Interviewer: The target is a pyridoxamine 5'-phosphate oxidase putative domain-containing protein from Chloroflexota.

Target sequence: MAPTNFRSGVQNDNLIDITVTGRTSGRPISLPIWFTLDSNTLYLIPVKGSDTEWYKNLRKTPTIRVSAHGKAVTASAQVHTDQAQLDHVLELFREKYGKNVKSYYPKYDVAVAVPLA

Starting minibinder: MRILSEAEIDAMVDEIRELYQKLRADSGLSVEEAARAAYREVFRRHGLDPDKYSFPFWVLLVQQ

Predicted starting complex, target first:
């Protein structure tokens, strides 16, 4: 595992690939997603909150693979529902994607933390 | 820019994700390059001009 090399590789990216396990099929499902990186933790916001399909998949199987630039990290995702944690993640997204970023998330009741180390 | 039904939106999201995965597997494109190429091609297939729609919004929809 090379978390420092992975982090430097994505510092200028808006999209990362994530892979979750389909909760019905059991098969890998990959998609591009907006992220932020704070220290060694990568944060994701499910677009429809807890109603989001990849989030539901992750709730059944919390293993997530994140990848970019030919590098990948596999980790166990953590769910944040506490308001202070949600506010922090949203502020990270505002800093990266702009002050109006919340308008892209019609429901914001969960965030996902992916510890890279 | 035409109004898209929920069913057409759902189909397009599935098509974008499928094409994204193929482009990533087959071409060595970066995540952003593959996402943008998939988005633009699927819009073209549906007779839509992708430049008239919000790309950031559609990328977020693929994340379902």
């Amino acid at each position: 595992m090379a978390p420092t090399n992975f982090r430097s590789g994505v510092q200028n990216d808006n999209l990362i690939d994530i892979t979750v396990t389909g909760r019905t099929s059991g098969r890998p499902i990959s998609l591009p997603i907006w992220f932020t990186l704070d220290s060694n933790t990568l944060y994701l916001i499910p677009v429809k909150g807890s109603d989001t399909e990849w989030y539901k998949n992750l709730r059944k199987t919390p293993t997530i693979r994140v990848s970019a630039h030919g590098k990948a990290v596999t980790a166990s995702a953590q769910v944040h529902t506490d308001q202070a944690q949600l506010d922090h993640v949203l502020e990270l997204f505002r800093e990266k994607y702009g002050k109006n970023v919340k308008s892209y998330y019609p429901k914001y009741d969960v965030a996902v933390a992916v510890p890279l180390a | 820019m035409r109004i898209l039904s929920e069913a057409e939106i759902d189909a397009m999201v599935d098509e974008i994700r499928e094409l994204y995965q193929k482009l990533r597997a087959d071409s060595g494109l970066s995540v952003e390059e593959a996402a943008r190429a998939a988005y633009r091609e699927v819009f073209r297939r549906h007779g839509l001009d992708p430049d008239k729609y919000s790309f950031p919004f559609w990328v977020l929809l693929v994340q379902q």

Designer: All structures and outcomes here are a model's predictions, plausible but unconfirmed by measurement.

Interviewer: The first round mutates the binder with Ile3Lys and Val31Pro. Ile3 has no lasting contact, while Val31, in helix 2, rests against target Leu15, Ile16, Asp17 and Pro32. What happens?

Designer: Predicted affinity rises, making this the baseline for further mutations. Pro31 trades target Pro32 for Ala68, and Lys3 stays unengaged. The compact ring may suit this patch, though neither mutation is tested alone.

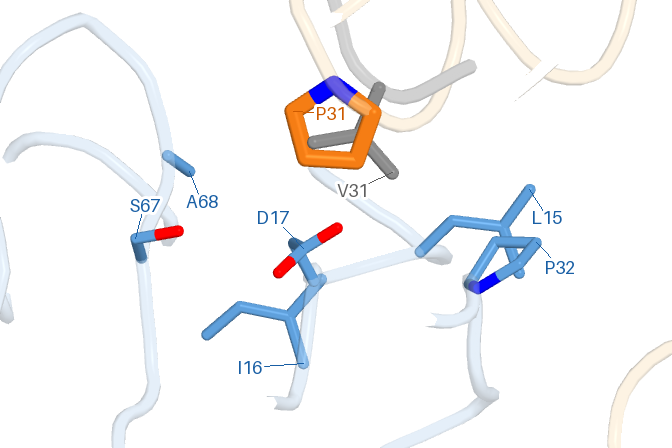
Val31Pro (old side chain gray, new orange) beside target Leu15, Ile16, Asp17 and Ala68 (blue). Each close-up shows one of several predicted models, with close polar atoms joined by dashes; the discussion ignores those that don't recur across predictions.

Interviewer: What about Phe55Asp and Leu60Asp, in helix 3? Phe55 touches target Leu15, and Leu60 meets target Trp34, Val47, Tyr104 and Tyr105.

Designer: The calculation strongly disfavors them. Asp55 loses contact and Asp60 only grazes target Val47. Charges are probably costly against these hydrophobic surfaces.

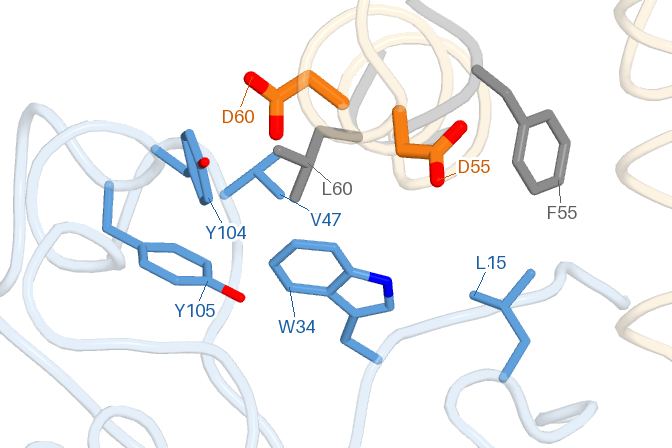
Phe55Asp and Leu60Asp with target Leu15, Trp34 and Tyr104.

Interviewer: And Met1Arg with Tyr20Phe? Met1 is off the interface. Tyr20, in helix 1, hydrogen-bonds to target Asp17 and lies against Leu31 and Pro32.

Designer: Predicted affinity falls sharply. Phe20 keeps the packing without the hydrogen bond, but either mutation could be responsible.

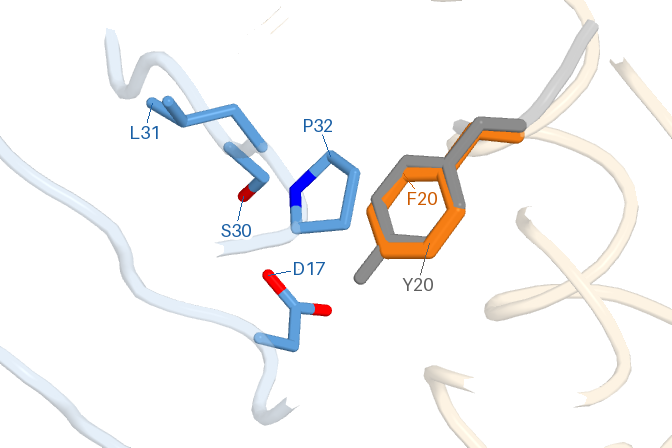
Tyr20Phe with target Asp17, Leu31 and Pro32.

Interviewer: Suppose Tyr20Phe comes with Gln21Arg and Pro31Val. Gln21 hydrogen-bonds to the backbone of target Ser30, and Pro31 covers the patch around target Ile16.

Designer: That design is inferior by the score. Arg21 keeps the bond and Val31 the same partners, but Phe20 lacks its bond, and binder Glu32 and Phe55 leave target Leu15. Removing proline may change how the binder sits.

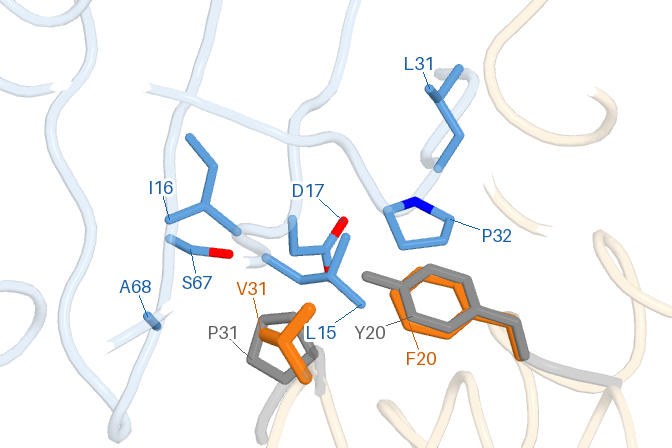
Pro31Val and Tyr20Phe with target Leu15, Asp17 and Pro32.

Interviewer: How do Phe57Val and Leu60Asn fare? Phe57 has no stable partner, while Leu60 sits among the target's aromatic rings.

Designer: They are predicted to be tolerated, without a gain, so the baseline stays. Val57 reaches target Tyr104, and Asn60 hydrogen-bonds to target Trp34 and the Tyr104 backbone. These contacts may offset the lost leucine packing.

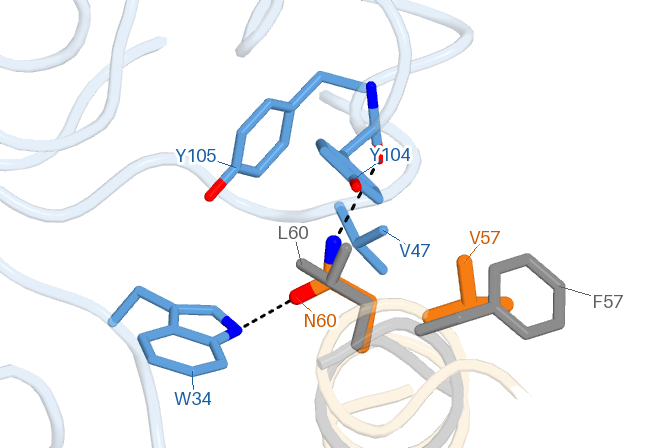
Phe57Val and Leu60Asn with target Trp34 and Tyr104.

Interviewer: Next come Pro31Gln and Glu32Ser, replacing two residues that touch target Leu15.

Designer: They are predicted to be severely damaging. The binder cannot be placed reliably, so there are no contacts to explain why.

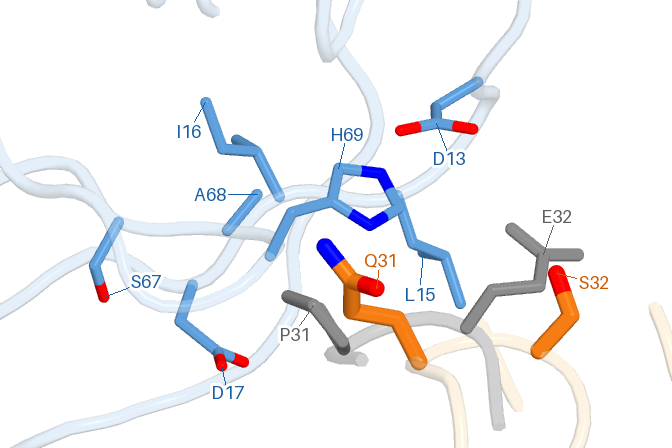
Pro31Gln and Glu32Ser with target Leu15, Ile16 and Ala68.

Interviewer: What of Glu32Gln, beside target Leu15, together with Leu60Phe, beside target Trp34 and Tyr104?

Designer: By the score, the pair is far inferior. Gln32 bonds to the backbone of target Asn14, and Phe60 keeps leucine's partners. However, binder Arg24 and Phe55 stop packing against target Asp17 and Leu15, respectively. Perhaps the larger ring displaces the binder.

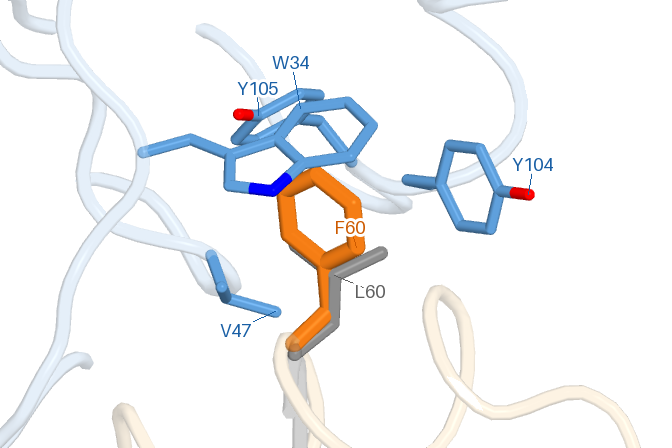
Leu60Phe with target Trp34, Val47, Tyr104 and Tyr105.

Interviewer: Now Val59Phe and Gln64Trp. Val59 touches target Leu15. The terminal Gln64 contacts target Val47, hydrogen-bonds to Lys48, and pairs backbones with Glu53 and Trp54.

Designer: These are predicted to impair binding greatly. Phe59 adds target Pro32, but Trp64 retains only the bond to target Trp54, and binder Gln63 loses its own bond there. The added bulk may disrupt this polar network.

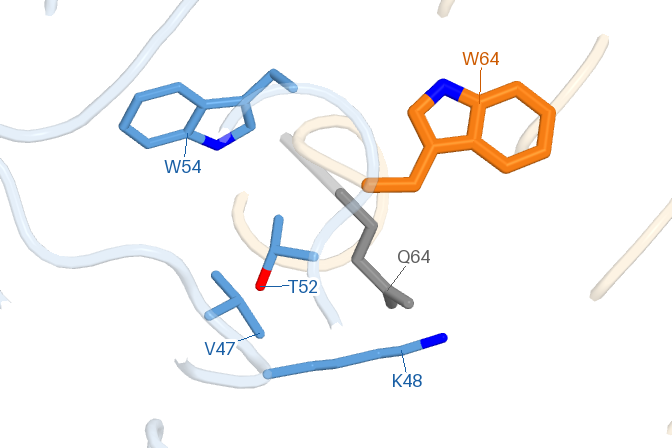
Gln64Trp with target Val47, Lys48 and Trp54.

Interviewer: And Met1Pro with Pro56Val? Met1 has no steady partner, and Pro56, in helix 3, leans on target Trp34.

Designer: The calculation favors them, and both enter the baseline. Val56 touches target Trp34 and Tyr104, although binder Leu60 loses target Tyr105. Since Pro1 stays unengaged, valine's fit against the rings is a plausible but unproven cause.

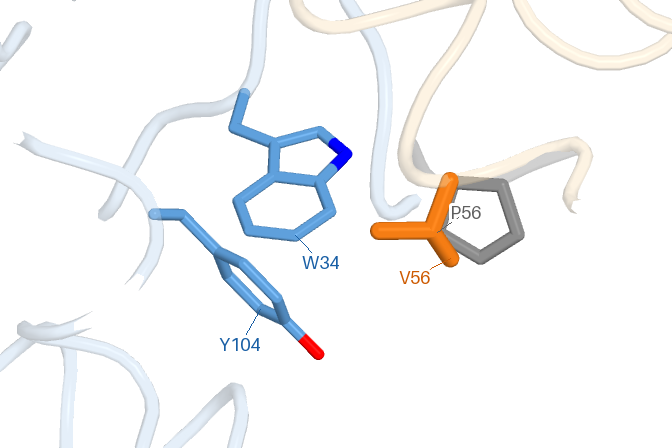
Pro56Val with target Trp34 and Tyr104.

Interviewer: What if Val56Pro, at those same rings, accompanies Ala35Leu? Ala35, in helix 2, touches target Pro32.

Designer: Predicted affinity falls. Pro56 contacts both rings and Leu35 adds target Leu15, but binder Tyr20, Arg24 and Pro31 each lose a contact. Leucine may crowd that region, though the reversal could also contribute.

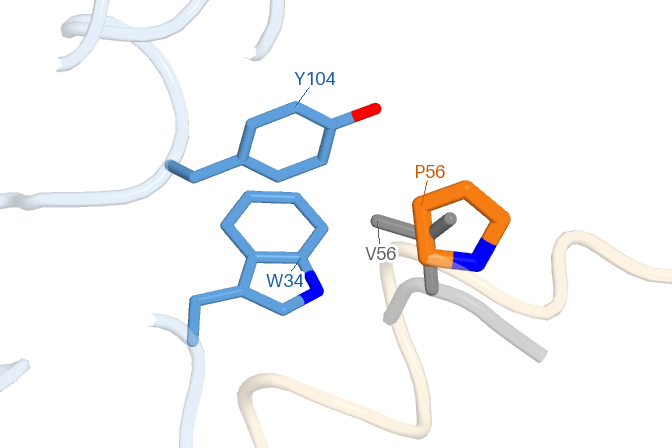
Val56Pro with target Trp34 and Tyr104.

Interviewer: Take Pro31Ala, Glu32Asp and Gln63Asp. Pro31 fills its usual patch, and Glu32 bonds to the target backbone at Asn14 and Leu15. Gln63 touches target Ile33 and Val47, its backbone bonding to Trp54.

Designer: This round is heavily disfavored by the calculation. Asp63 keeps its contacts, but Ala31 retains only target Leu15, and Asp32 lies near target Asp13. Reduced packing and charge repulsion are likely contributors.

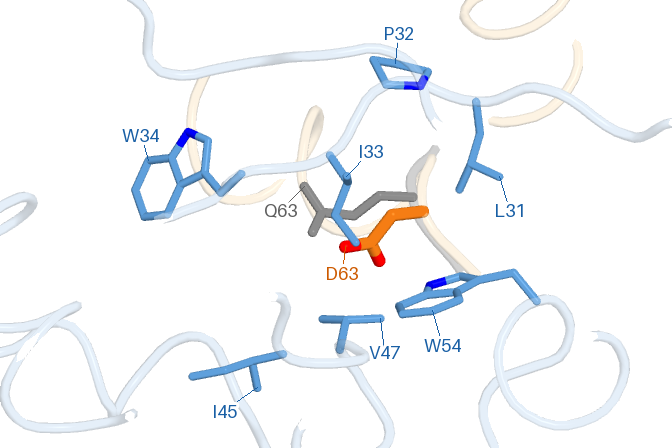
Gln63Asp with target Ile33, Val47 and Trp54.

Interviewer: How about Arg17Met, Glu32Gly and Gln64Lys? Arg17 only brushes target Ser30 and Leu31, while Glu32 and Gln64 make their bonds to the target backbone.

Designer: Predicted affinity is essentially level, and the baseline stands. Met17 settles against target Leu31 and Pro32, Gly32 hardly reaches the target, and Lys64 has just a backbone bond to target Lys48. Gains and losses may cancel.

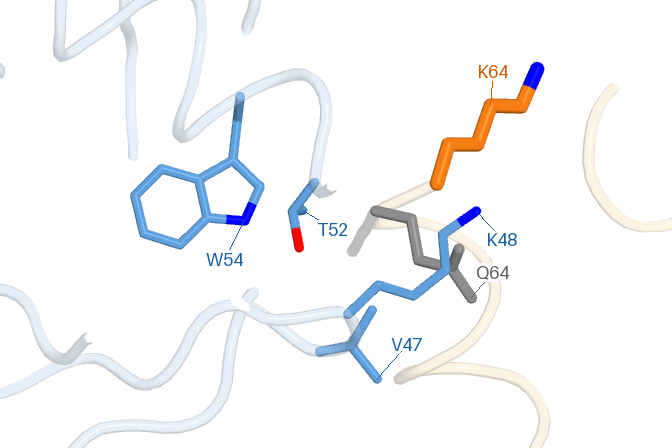
Gln64Lys with target Val47, Lys48 and Trp54.

Interviewer: Then Pro31Phe, Gln63Trp and Gln64Ile, replacing the proline by target Ile16 and both glutamines by target Val47?

Designer: Predicted affinity falls steeply, and no dependable binding arrangement emerges. Excess bulk is a possible cause, but contacts cannot confirm it.

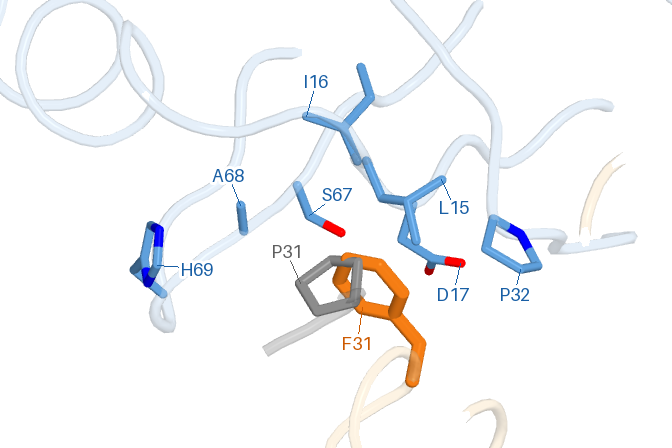
Pro31Phe with target Leu15, Ile16, Asp17 and Ala68.

Interviewer: Consider Tyr20Phe, Gln21Arg and Tyr39Phe. Tyr20 and Gln21 bond to target Asp17 and Ser30, respectively, and Tyr39, in helix 2, has no lasting target contact.

Designer: Together they are predicted to improve binding, and all join the baseline. Phe20 keeps its packing, Arg21 keeps the bond, and Phe39 stays off the interface, so contacts don't explain the gain. Unlike the earlier round with Phe20 and Arg21, this design has Pro1, Pro31, Phe39 and Val56, suggesting that context matters.

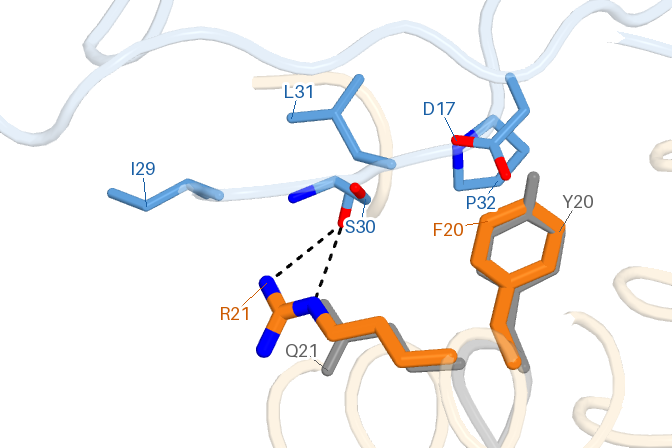
Tyr20Phe and Gln21Arg with target Asp17, Ser30 and Pro32.

Interviewer: What do Phe20Tyr and Ala35Met do? Both old residues rest on target Pro32.

Designer: They are predicted to be very damaging. Tyr20 regains its bond to target Asp17 and Met35 adds target Leu15, yet binder Arg21 and Arg24 lose their bonds to target Ser30 and Ser67. As with leucine, a larger residue at 35 may push helix 1 out of position.

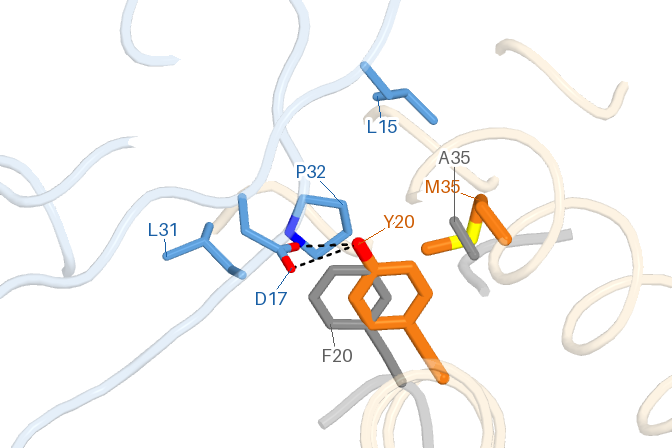
Phe20Tyr and Ala35Met with target Leu15, Asp17 and Pro32.

Interviewer: And Glu33Lys, Lys52Glu and Val59Leu? Of the old residues, only Val59 steadily touches the target, at Leu15 and Trp34.

Designer: The calculation shows no clear preference, so the baseline holds. Leu59 adds target Pro32, perhaps balanced by contacts lost at binder Arg21, Glu32 and Phe55.

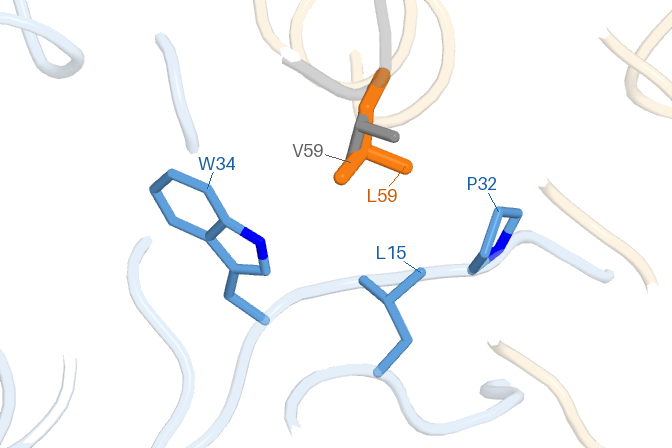
Val59Leu with target Leu15, Pro32 and Trp34.

Interviewer: Which design is best overall?

Designer: The one carrying Met1Pro, Ile3Lys, Tyr20Phe, Gln21Arg, Val31Pro, Tyr39Phe and Pro56Val. It is far superior to the start by the score, with a confidently modelled interface.

Final sequence: PRKLSEAEIDAMVDEIRELFRKLRADSGLSPEEAARAAFREVFRRHGLDPDKYSFVFWVLLVQQ

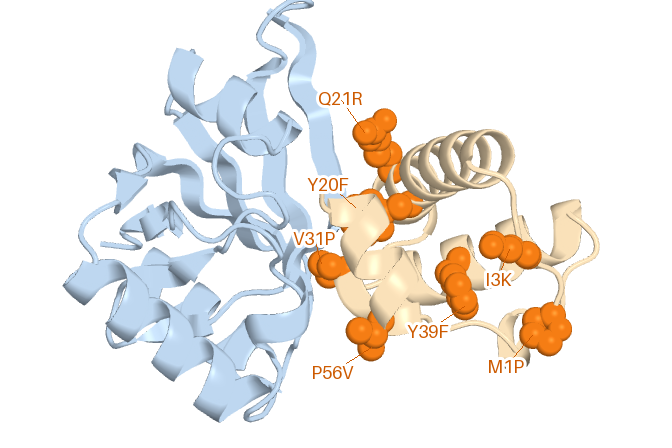
The final complex, with the target pale blue, the binder pale orange and mutated side chains as orange spheres.

Interviewer: What does this target want from a binder?

Designer: The predictions favor compact residues in helix 2: Pro31 against target Leu15, Ile16, Asp17 and Ala68, and Ala35 against target Pro32. In helix 1, they favor an aromatic ring at 20, a hydrogen bond from 21 to the backbone of target Ser30, and Arg24 forming a salt bridge with target Asp17.

In helix 3, they favor Phe55 on target Leu15 and moderately sized hydrophobic residues at 56, 59 and 60 around target Trp34, though Asn60 is tolerated alongside Val57. Gln63 and Gln64 supply backbone bonds around target Trp54.

They disfavor designs with aspartate at binder positions 32, 55 or 60, replacements for Pro31, larger residues at 35, or aromatics at 59, 60, 63 and 64. Because the mutations come in groups, each individual preference remains an inference.